# A helix and a small sheet against a lasso peptide biosynthesis protein

## The surface being covered

The target is a lasso peptide biosynthesis protein from *Porphyromonas*, possibly one domain of it. The binder covers a largely nonpolar groove. On one side lies the target's loop from Val33 to Lys43, and on another the stretch from Glu47 to Asp50. Strand residues Ala141, Phe143 and Leu158 form the floor, with Trp171 and Val172 at a helix end nearby. Exposed backbone offers hydrogen-bonding partners throughout.

Everything here, structures and binding effects alike, is computed, not measured.

Target sequence: MIRMPVHYQGDVYFFEGITGSLMRRPAKPTDAVVPTIGGIAGKCLSEVTDPYLLRGRALPTTPQRIALGVRLYASILTWLCRHAFPLGRLWAKIPLRCYPDAGVATRVYYKLYPGEQQRNLCLPRAFFARSTSRRFRKHGAMFVGAFLPSVQMHAWVLEDGMHADYYDNNWVNYAPVAIFR

The binder is a 73-residue minibinder. Its helix 2 lies along the groove, helix 1 sits near Thr49 and Arg55 of the target, and its strands face the Val33–Thr36 loop. This is the first incumbent.

Starting binder: MVYEQAYKKFEGIKRYFEENPDKKDQDFDVYIDPDKPGVLNQLRTLLFYYFDVKFDGGDAAKYIQHIHVRVRE

## The middle of helix 2

The first mutant combines p.Tyr49Leu in helix 2 with p.Arg72Ala in the C-terminal loop. It is predicted to impair binding severely, so the incumbent stays. Tyr49's side chain hydrogen-bonds to the backbone of target His139, Asp160 and Gly161, while its ring rests against Phe143 and Leu158. Leu can fill space but cannot make those hydrogen bonds, a likely part of the loss. Arg72 sits near the target's Arg181, a like charge, yet removing it brings no visible rescue. The mutant has no reliable predicted placement.

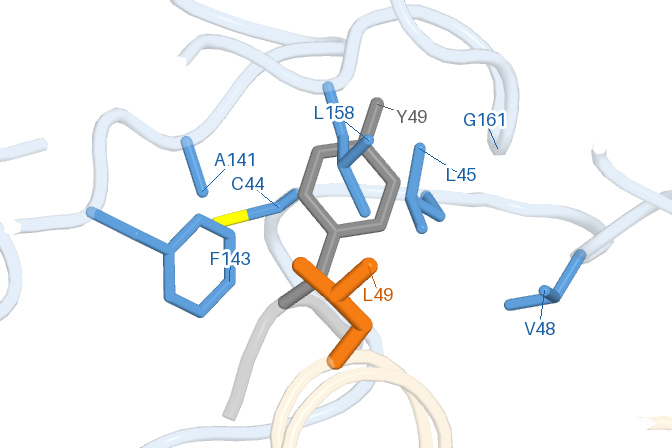
Binder substitution p.Tyr49Leu, old side chain gray and new one orange, with target residues including Ala141, Phe143, Leu158 and Gly161 in blue. These views use one predicted model apiece and draw its polar contacts as dashes; the discussion ignores those that don't recur across predictions.

The next mutant carries p.Phe48Leu and, in the loop just after the helix, p.Phe51Ile. Binding is again predicted to be strongly impaired, and the incumbent is unchanged. Phe48 presses on target Met4 and Ile179, and its backbone hydrogen-bonds to Arg181. Leu keeps the nonpolar character but loses the aromatic ring, which may weaken that packing. Phe51 has no steady target contact, so the contacts cannot show what its replacement contributes.

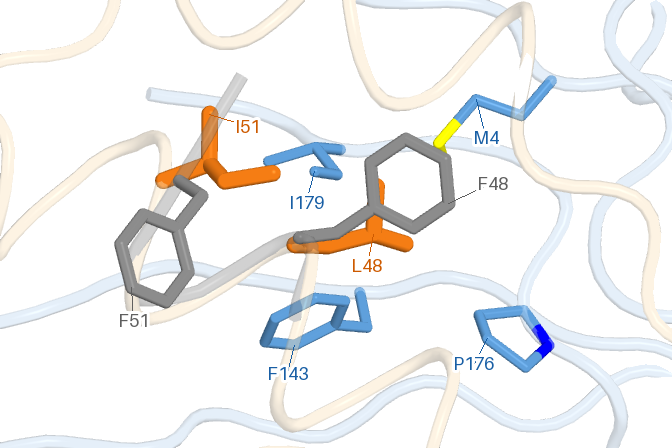
Binder substitutions p.Phe48Leu and p.Phe51Ile near target Met4, Phe143, Pro176 and Ile179.

Two helix 2 positions change together in p.Arg44Lys with p.Tyr49Asn. This mutant, too, is predicted to impair binding by a wide margin; the incumbent remains. Arg44's side chain hydrogen-bonds to the backbone of target Met4 and Pro176. Lys preserves the positive charge, while Asn at 49 is polar but lacks Tyr's ring. The loss of that ring among nonpolar target residues is a plausible cause, though the pair cannot be separated.

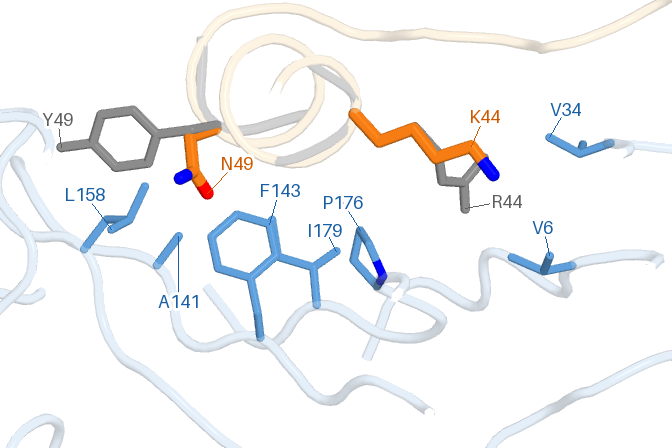
Binder substitutions p.Arg44Lys and p.Tyr49Asn, laid onto the incumbent's pose, near target Val6, Phe143, Leu158 and Pro176.

Position 49 changes again in p.Tyr49Pro, accompanied by p.Asp59Val in strand 2. The mutant is predicted to impair binding greatly and is not carried forward. Pro removes Tyr49's hydrogen-bonding group and tends to disrupt a helix, so both the contact and its support may suffer. Asp59 only grazes the target's Ile37, and its share is unknown.

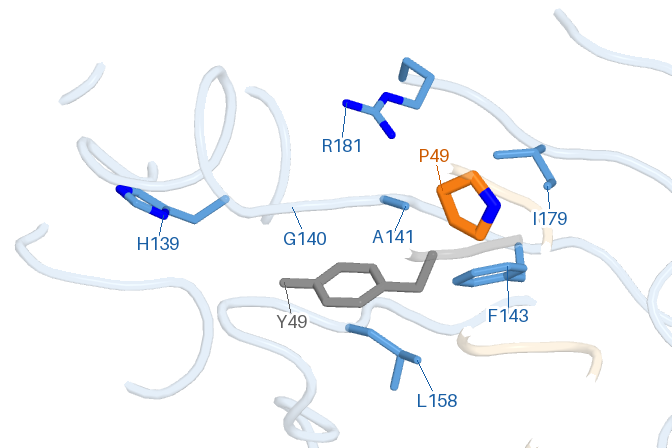
Binder substitution p.Tyr49Pro near target His139, Gly140, Ala141, Phe143 and Leu158.

A further double mutant joins p.Arg44Tyr to p.Tyr49Arg, in effect swapping the two residues. Binding is predicted to be heavily impaired, leaving the incumbent in place. Arg at 49 would bring a charge to the mostly nonpolar site around target Phe143 and Leu158, a probable mismatch. Tyr at 44 gives up the positive charge, but its separate effect is hidden.

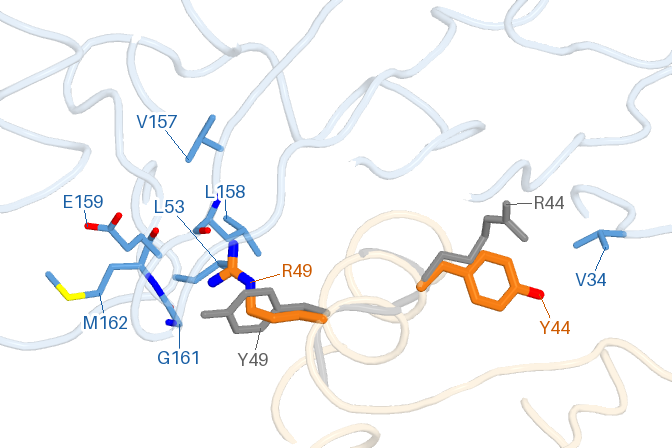
Binder substitutions p.Arg44Tyr and p.Tyr49Arg, laid onto the incumbent's pose, near target Val34, Leu158, Glu159 and Gly161.

## Behind the helix and along the strands

The substitutions p.Leu46Lys in helix 2 and p.Ala60Gln in the loop after strand 2 are tried together. They are predicted to impair binding strongly, and the incumbent holds. Leu46 has no steady contact with the target, and Ala60 makes only a passing one with Ile37. Lost target contacts therefore do not explain the result. Lys may instead disturb the binder's own packing, but that is only an inference.

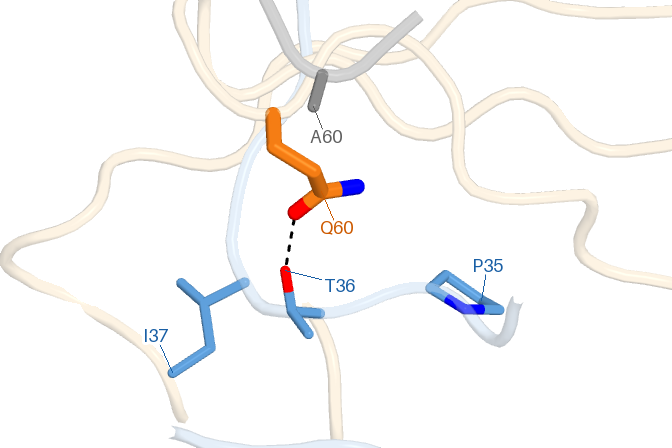
Binder substitution p.Ala60Gln near target Pro35, Thr36 and Ile37.

Next come p.Phe51Gln and p.Gly57His, the latter in strand 2. The mutant is predicted to impair binding severely; nothing is carried forward. Gly57 lightly meets the target's Val33 and Pro35, where a much larger His could crowd the loop. Phe51 again offers no steady target contact by which to judge its replacement.

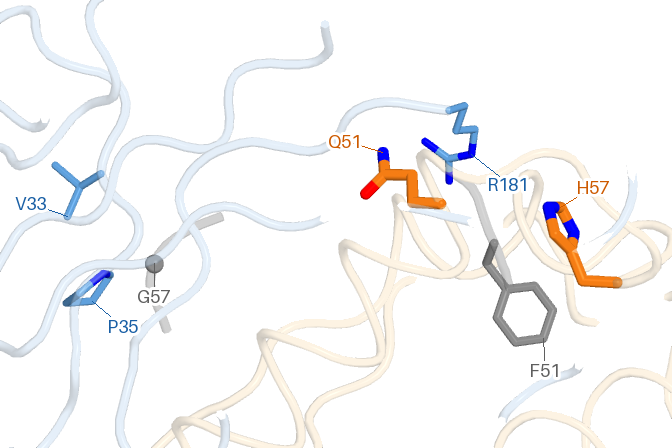
Binder substitutions p.Phe51Gln and p.Gly57His, laid onto the incumbent's pose, near target Val33, Pro35 and Arg181.

One mutant changes the start of helix 2 and strand 2 at once, through p.Pro37Ile and p.Phe55Arg. It is predicted to impair binding markedly, and the incumbent stands. Phe55 lies against target Val34, a nonpolar partner poorly matched to Arg's charge. Pro37 has slight contacts from Gly38 to Ala41 of the target, so its part in the outcome stays open.

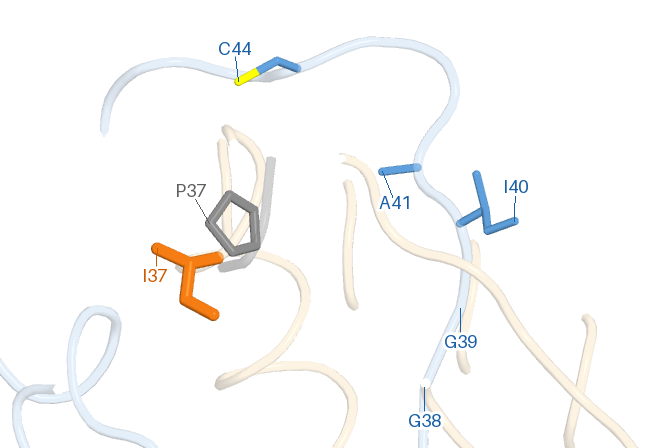
Binder substitution p.Pro37Ile near target Gly38, Gly39, Ile40, Ala41 and Cys44.

The same strand position appears in p.Phe55Trp, now with p.Gln42Ile in helix 2. This mutant is predicted to improve binding and becomes the incumbent. Ile42 keeps the contacts with target Trp171 and Val172, but with a nonpolar side chain that probably suits them better. Trp55 moves its packing from Val34 to Pro35. Elsewhere, binder Leu40 gains contact with Ile37, while the side chains of Asn41 and Gln65 gain hydrogen bonds to the backbone of Val172 and Thr36. The two substitutions share the credit.

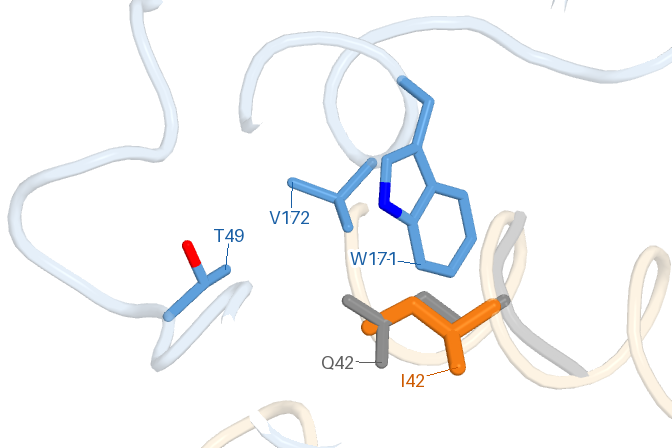
Binder substitution p.Gln42Ile near target Thr49, Trp171 and Val172.

## Helix 1 and the outer loops

Building on Ile42 and Trp55, the next mutant adds p.Tyr3Asp in helix 1 and p.Gly58Ser in strand 2. It is predicted to improve binding, and both substitutions enter the incumbent. Tyr3 leans on target Asp50, Pro51, Leu53 and Val172. Asp3 instead meets Val48 and Thr49, and its side chain hydrogen-bonds to Thr49 and to the backbone of Thr49 and Asp50. This polar match probably helps. Ser58 adds light contacts with Val33 to Thr36. Binder Val2 also gains a backbone pairing with Glu47, while Tyr49 trades Phe143 for His139.

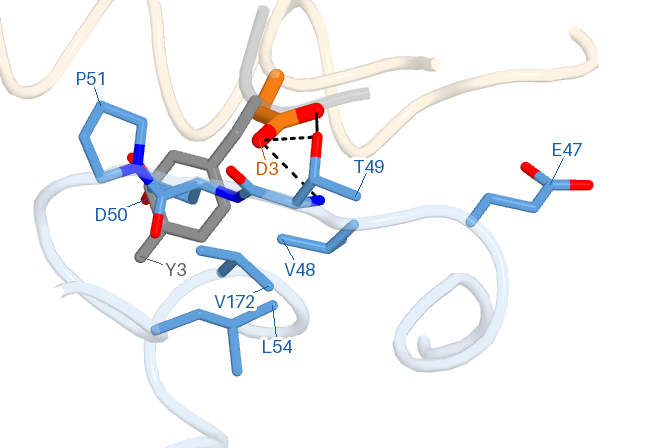
Binder substitution p.Tyr3Asp near target Glu47, Val48, Thr49, Asp50 and Val172.

Two loop positions are altered by p.Pro34Gly and p.Arg72Met. The result is predicted to impair binding strongly, so the incumbent is retained. Pro34 shares a backbone hydrogen bond with the target's Gly39; the greater flexibility of Gly may unsettle it. Met72 removes the like charge near Arg181, again without a net benefit in this pairing.

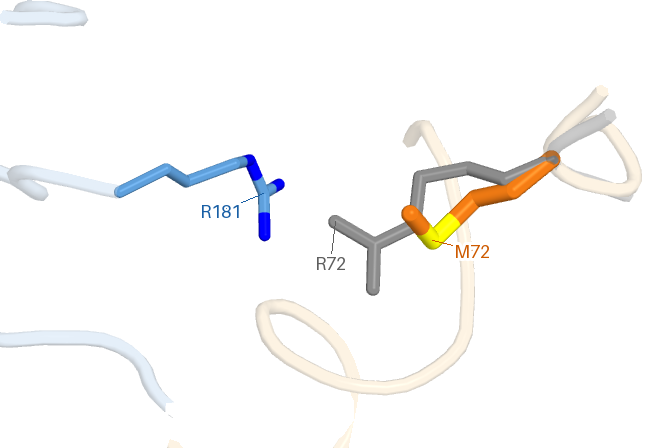
Binder substitution p.Arg72Met, laid onto the incumbent's pose, near target Arg181.

The N-terminus and helix 2 are changed by p.Met1Tyr and p.Arg44Leu. Binding is predicted to be impaired severely, with no change of incumbent. Met1 touches target Glu47 and Thr49. Arg44 now also rests on Met4 and Pro35, while keeping its hydrogen bonds to the backbone of Met4 and Pro176. Leu's side chain cannot make those bonds, which plausibly contributes.

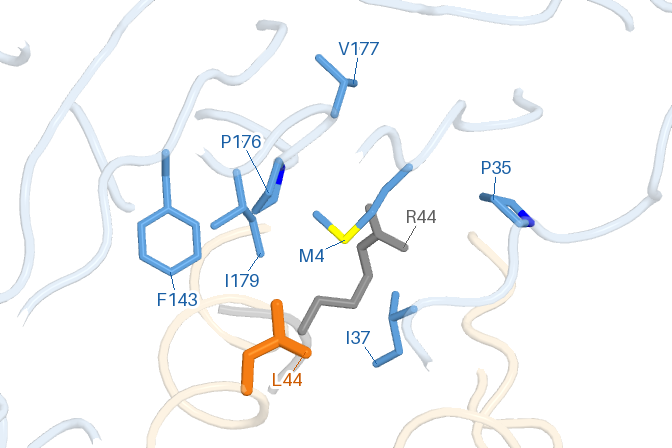
Binder substitution p.Arg44Leu near target Met4, Pro35, Phe143 and Pro176.

Position 44 is tested once more in p.Arg44Tyr, this time beside p.Tyr50Phe. The mutant is predicted to impair binding by a large margin and is set aside. Tyr44 has a polar group but no positive charge, and may not replace Arg's pair of backbone contacts. Tyr50 only brushes target Gly161, so losing its hydroxyl has no clear contact-based explanation.

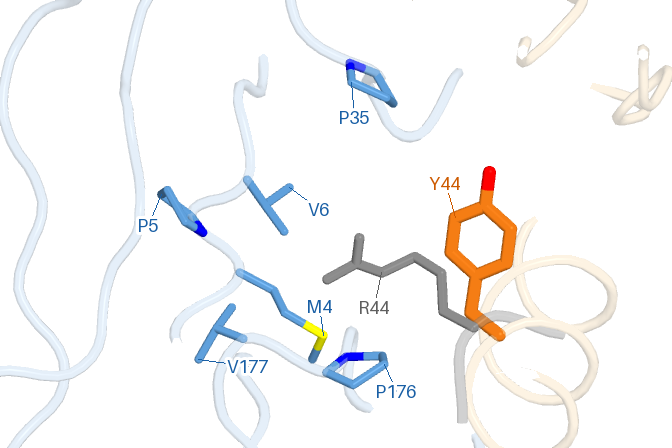
Binder substitution p.Arg44Tyr near target Met4, Pro5, Pro35 and Pro176.

## The Trp171–Val172 patch

A mutant of the incumbent carries p.Ile42Gln and p.Trp55Phe, restoring the starting residues at both positions while keeping Asp3 and Ser58. It is predicted to impair binding strongly, and Ile42 and Trp55 are retained. Gln42 still meets target Val172 but loses Trp171, consistent with a polar side chain suiting this patch less well. Phe55 returns from Pro35 to Val34. The whole pose also shifts, and Val2 loses its backbone pairing with Glu47, so no single change accounts for the drop.

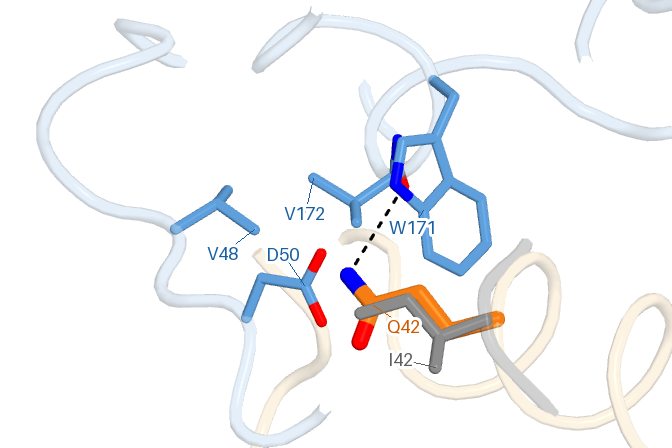
Binder substitution p.Ile42Gln near target Val48, Asp50, Trp171 and Val172.

Near the start of helix 2, p.Gly38Ala is combined with p.Ala61Glu in the loop after strand 2. This mutant is predicted to improve binding and becomes the incumbent. Gly38 has only faint contact with target Cys44 and Val172; Ala38 packs firmly against Val172. Its small nonpolar methyl group is a likely aid. Glu61 has no steady target contact, so any contribution from it is unexplained.

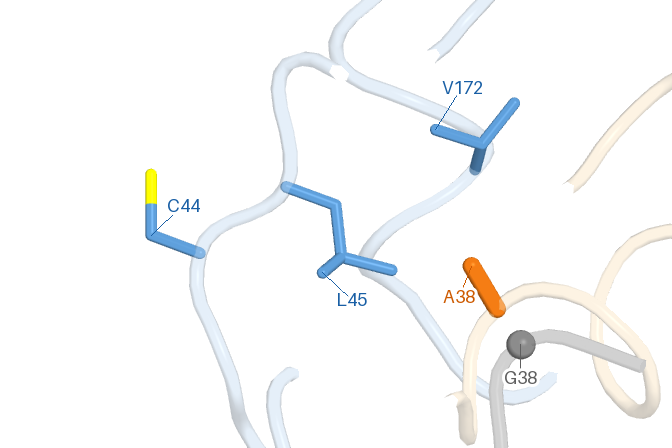
Binder substitution p.Gly38Ala near target Cys44, Leu45 and Val172.

Helix 2 is altered again by p.Ile42Glu and p.Tyr50His. Binding is predicted to be severely impaired, and the incumbent is kept. Glu would set a negative charge against the nonpolar surface of target Trp171 and Val172, a likely mismatch. Tyr50's slight contact with Gly161 reveals little about the effect of His.

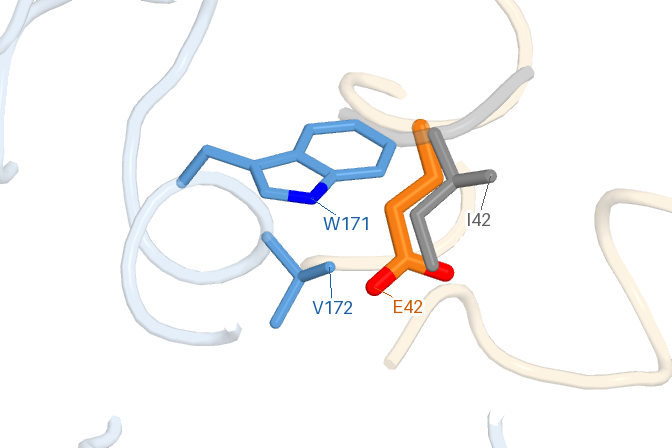
Binder substitution p.Ile42Glu, laid onto the incumbent's pose, near target Trp171 and Val172.

## The assembled interface

The overall best design is the incumbent carrying Asp3, Ala38, Ile42, Trp55, Ser58 and Glu61. It is predicted to bind far better than the starting design, though whether it binds at all is unknown.

Final binder: MVDEQAYKKFEGIKRYFEENPDKKDQDFDVYIDPDKPAVLNILRTLLFYYFDVKWDGSDAEKYIQHIHVRVRE

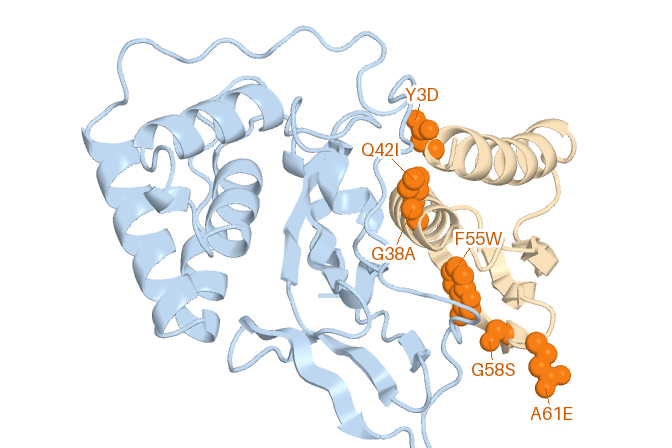
The whole final complex, target pale blue and binder pale orange, with side chains that differ from the start shown as orange spheres.

## What this target wants from a binder

The predictions favor a helix whose central residues combine nonpolar packing with hydrogen bonds to the target's backbone. Tyr49 does both, and every mutant replacing it, with Leu, Asn, Pro or Arg, fares much worse. Arg44 is similarly favored for reaching the backbone of Met4 and Pro176; Lys, Tyr and Leu all appear in losing mutants. Those substitutions were always paired, so their individual costs remain uncertain.

Against Trp171 and Val172, the predictions favor nonpolar Ile42 over Gln or Glu, with small Ala38 adding contact at Val172. Phe48 and Thr45 complete the helix's packing, against Met4 and around Phe143 respectively. At the Val33–Thr36 loop, a broad aromatic such as Trp55 looks preferable to charged Arg, and Ser58 can hydrogen-bond to Thr36 in the final model. Near Thr49 and Asp50, a short acidic side chain at position 3 is favored.

The patterns to avoid are charge facing the nonpolar patches, Pro within helix 2, and probably bulk at Gly57. Caution also extends to residues with little target contact: mutants changing Leu46, Phe51 or Tyr50 all lose heavily, though their partners may be responsible. Nor do the predictions support removing Arg72 merely because it lies near Arg181, since both mutants that do so fare far worse.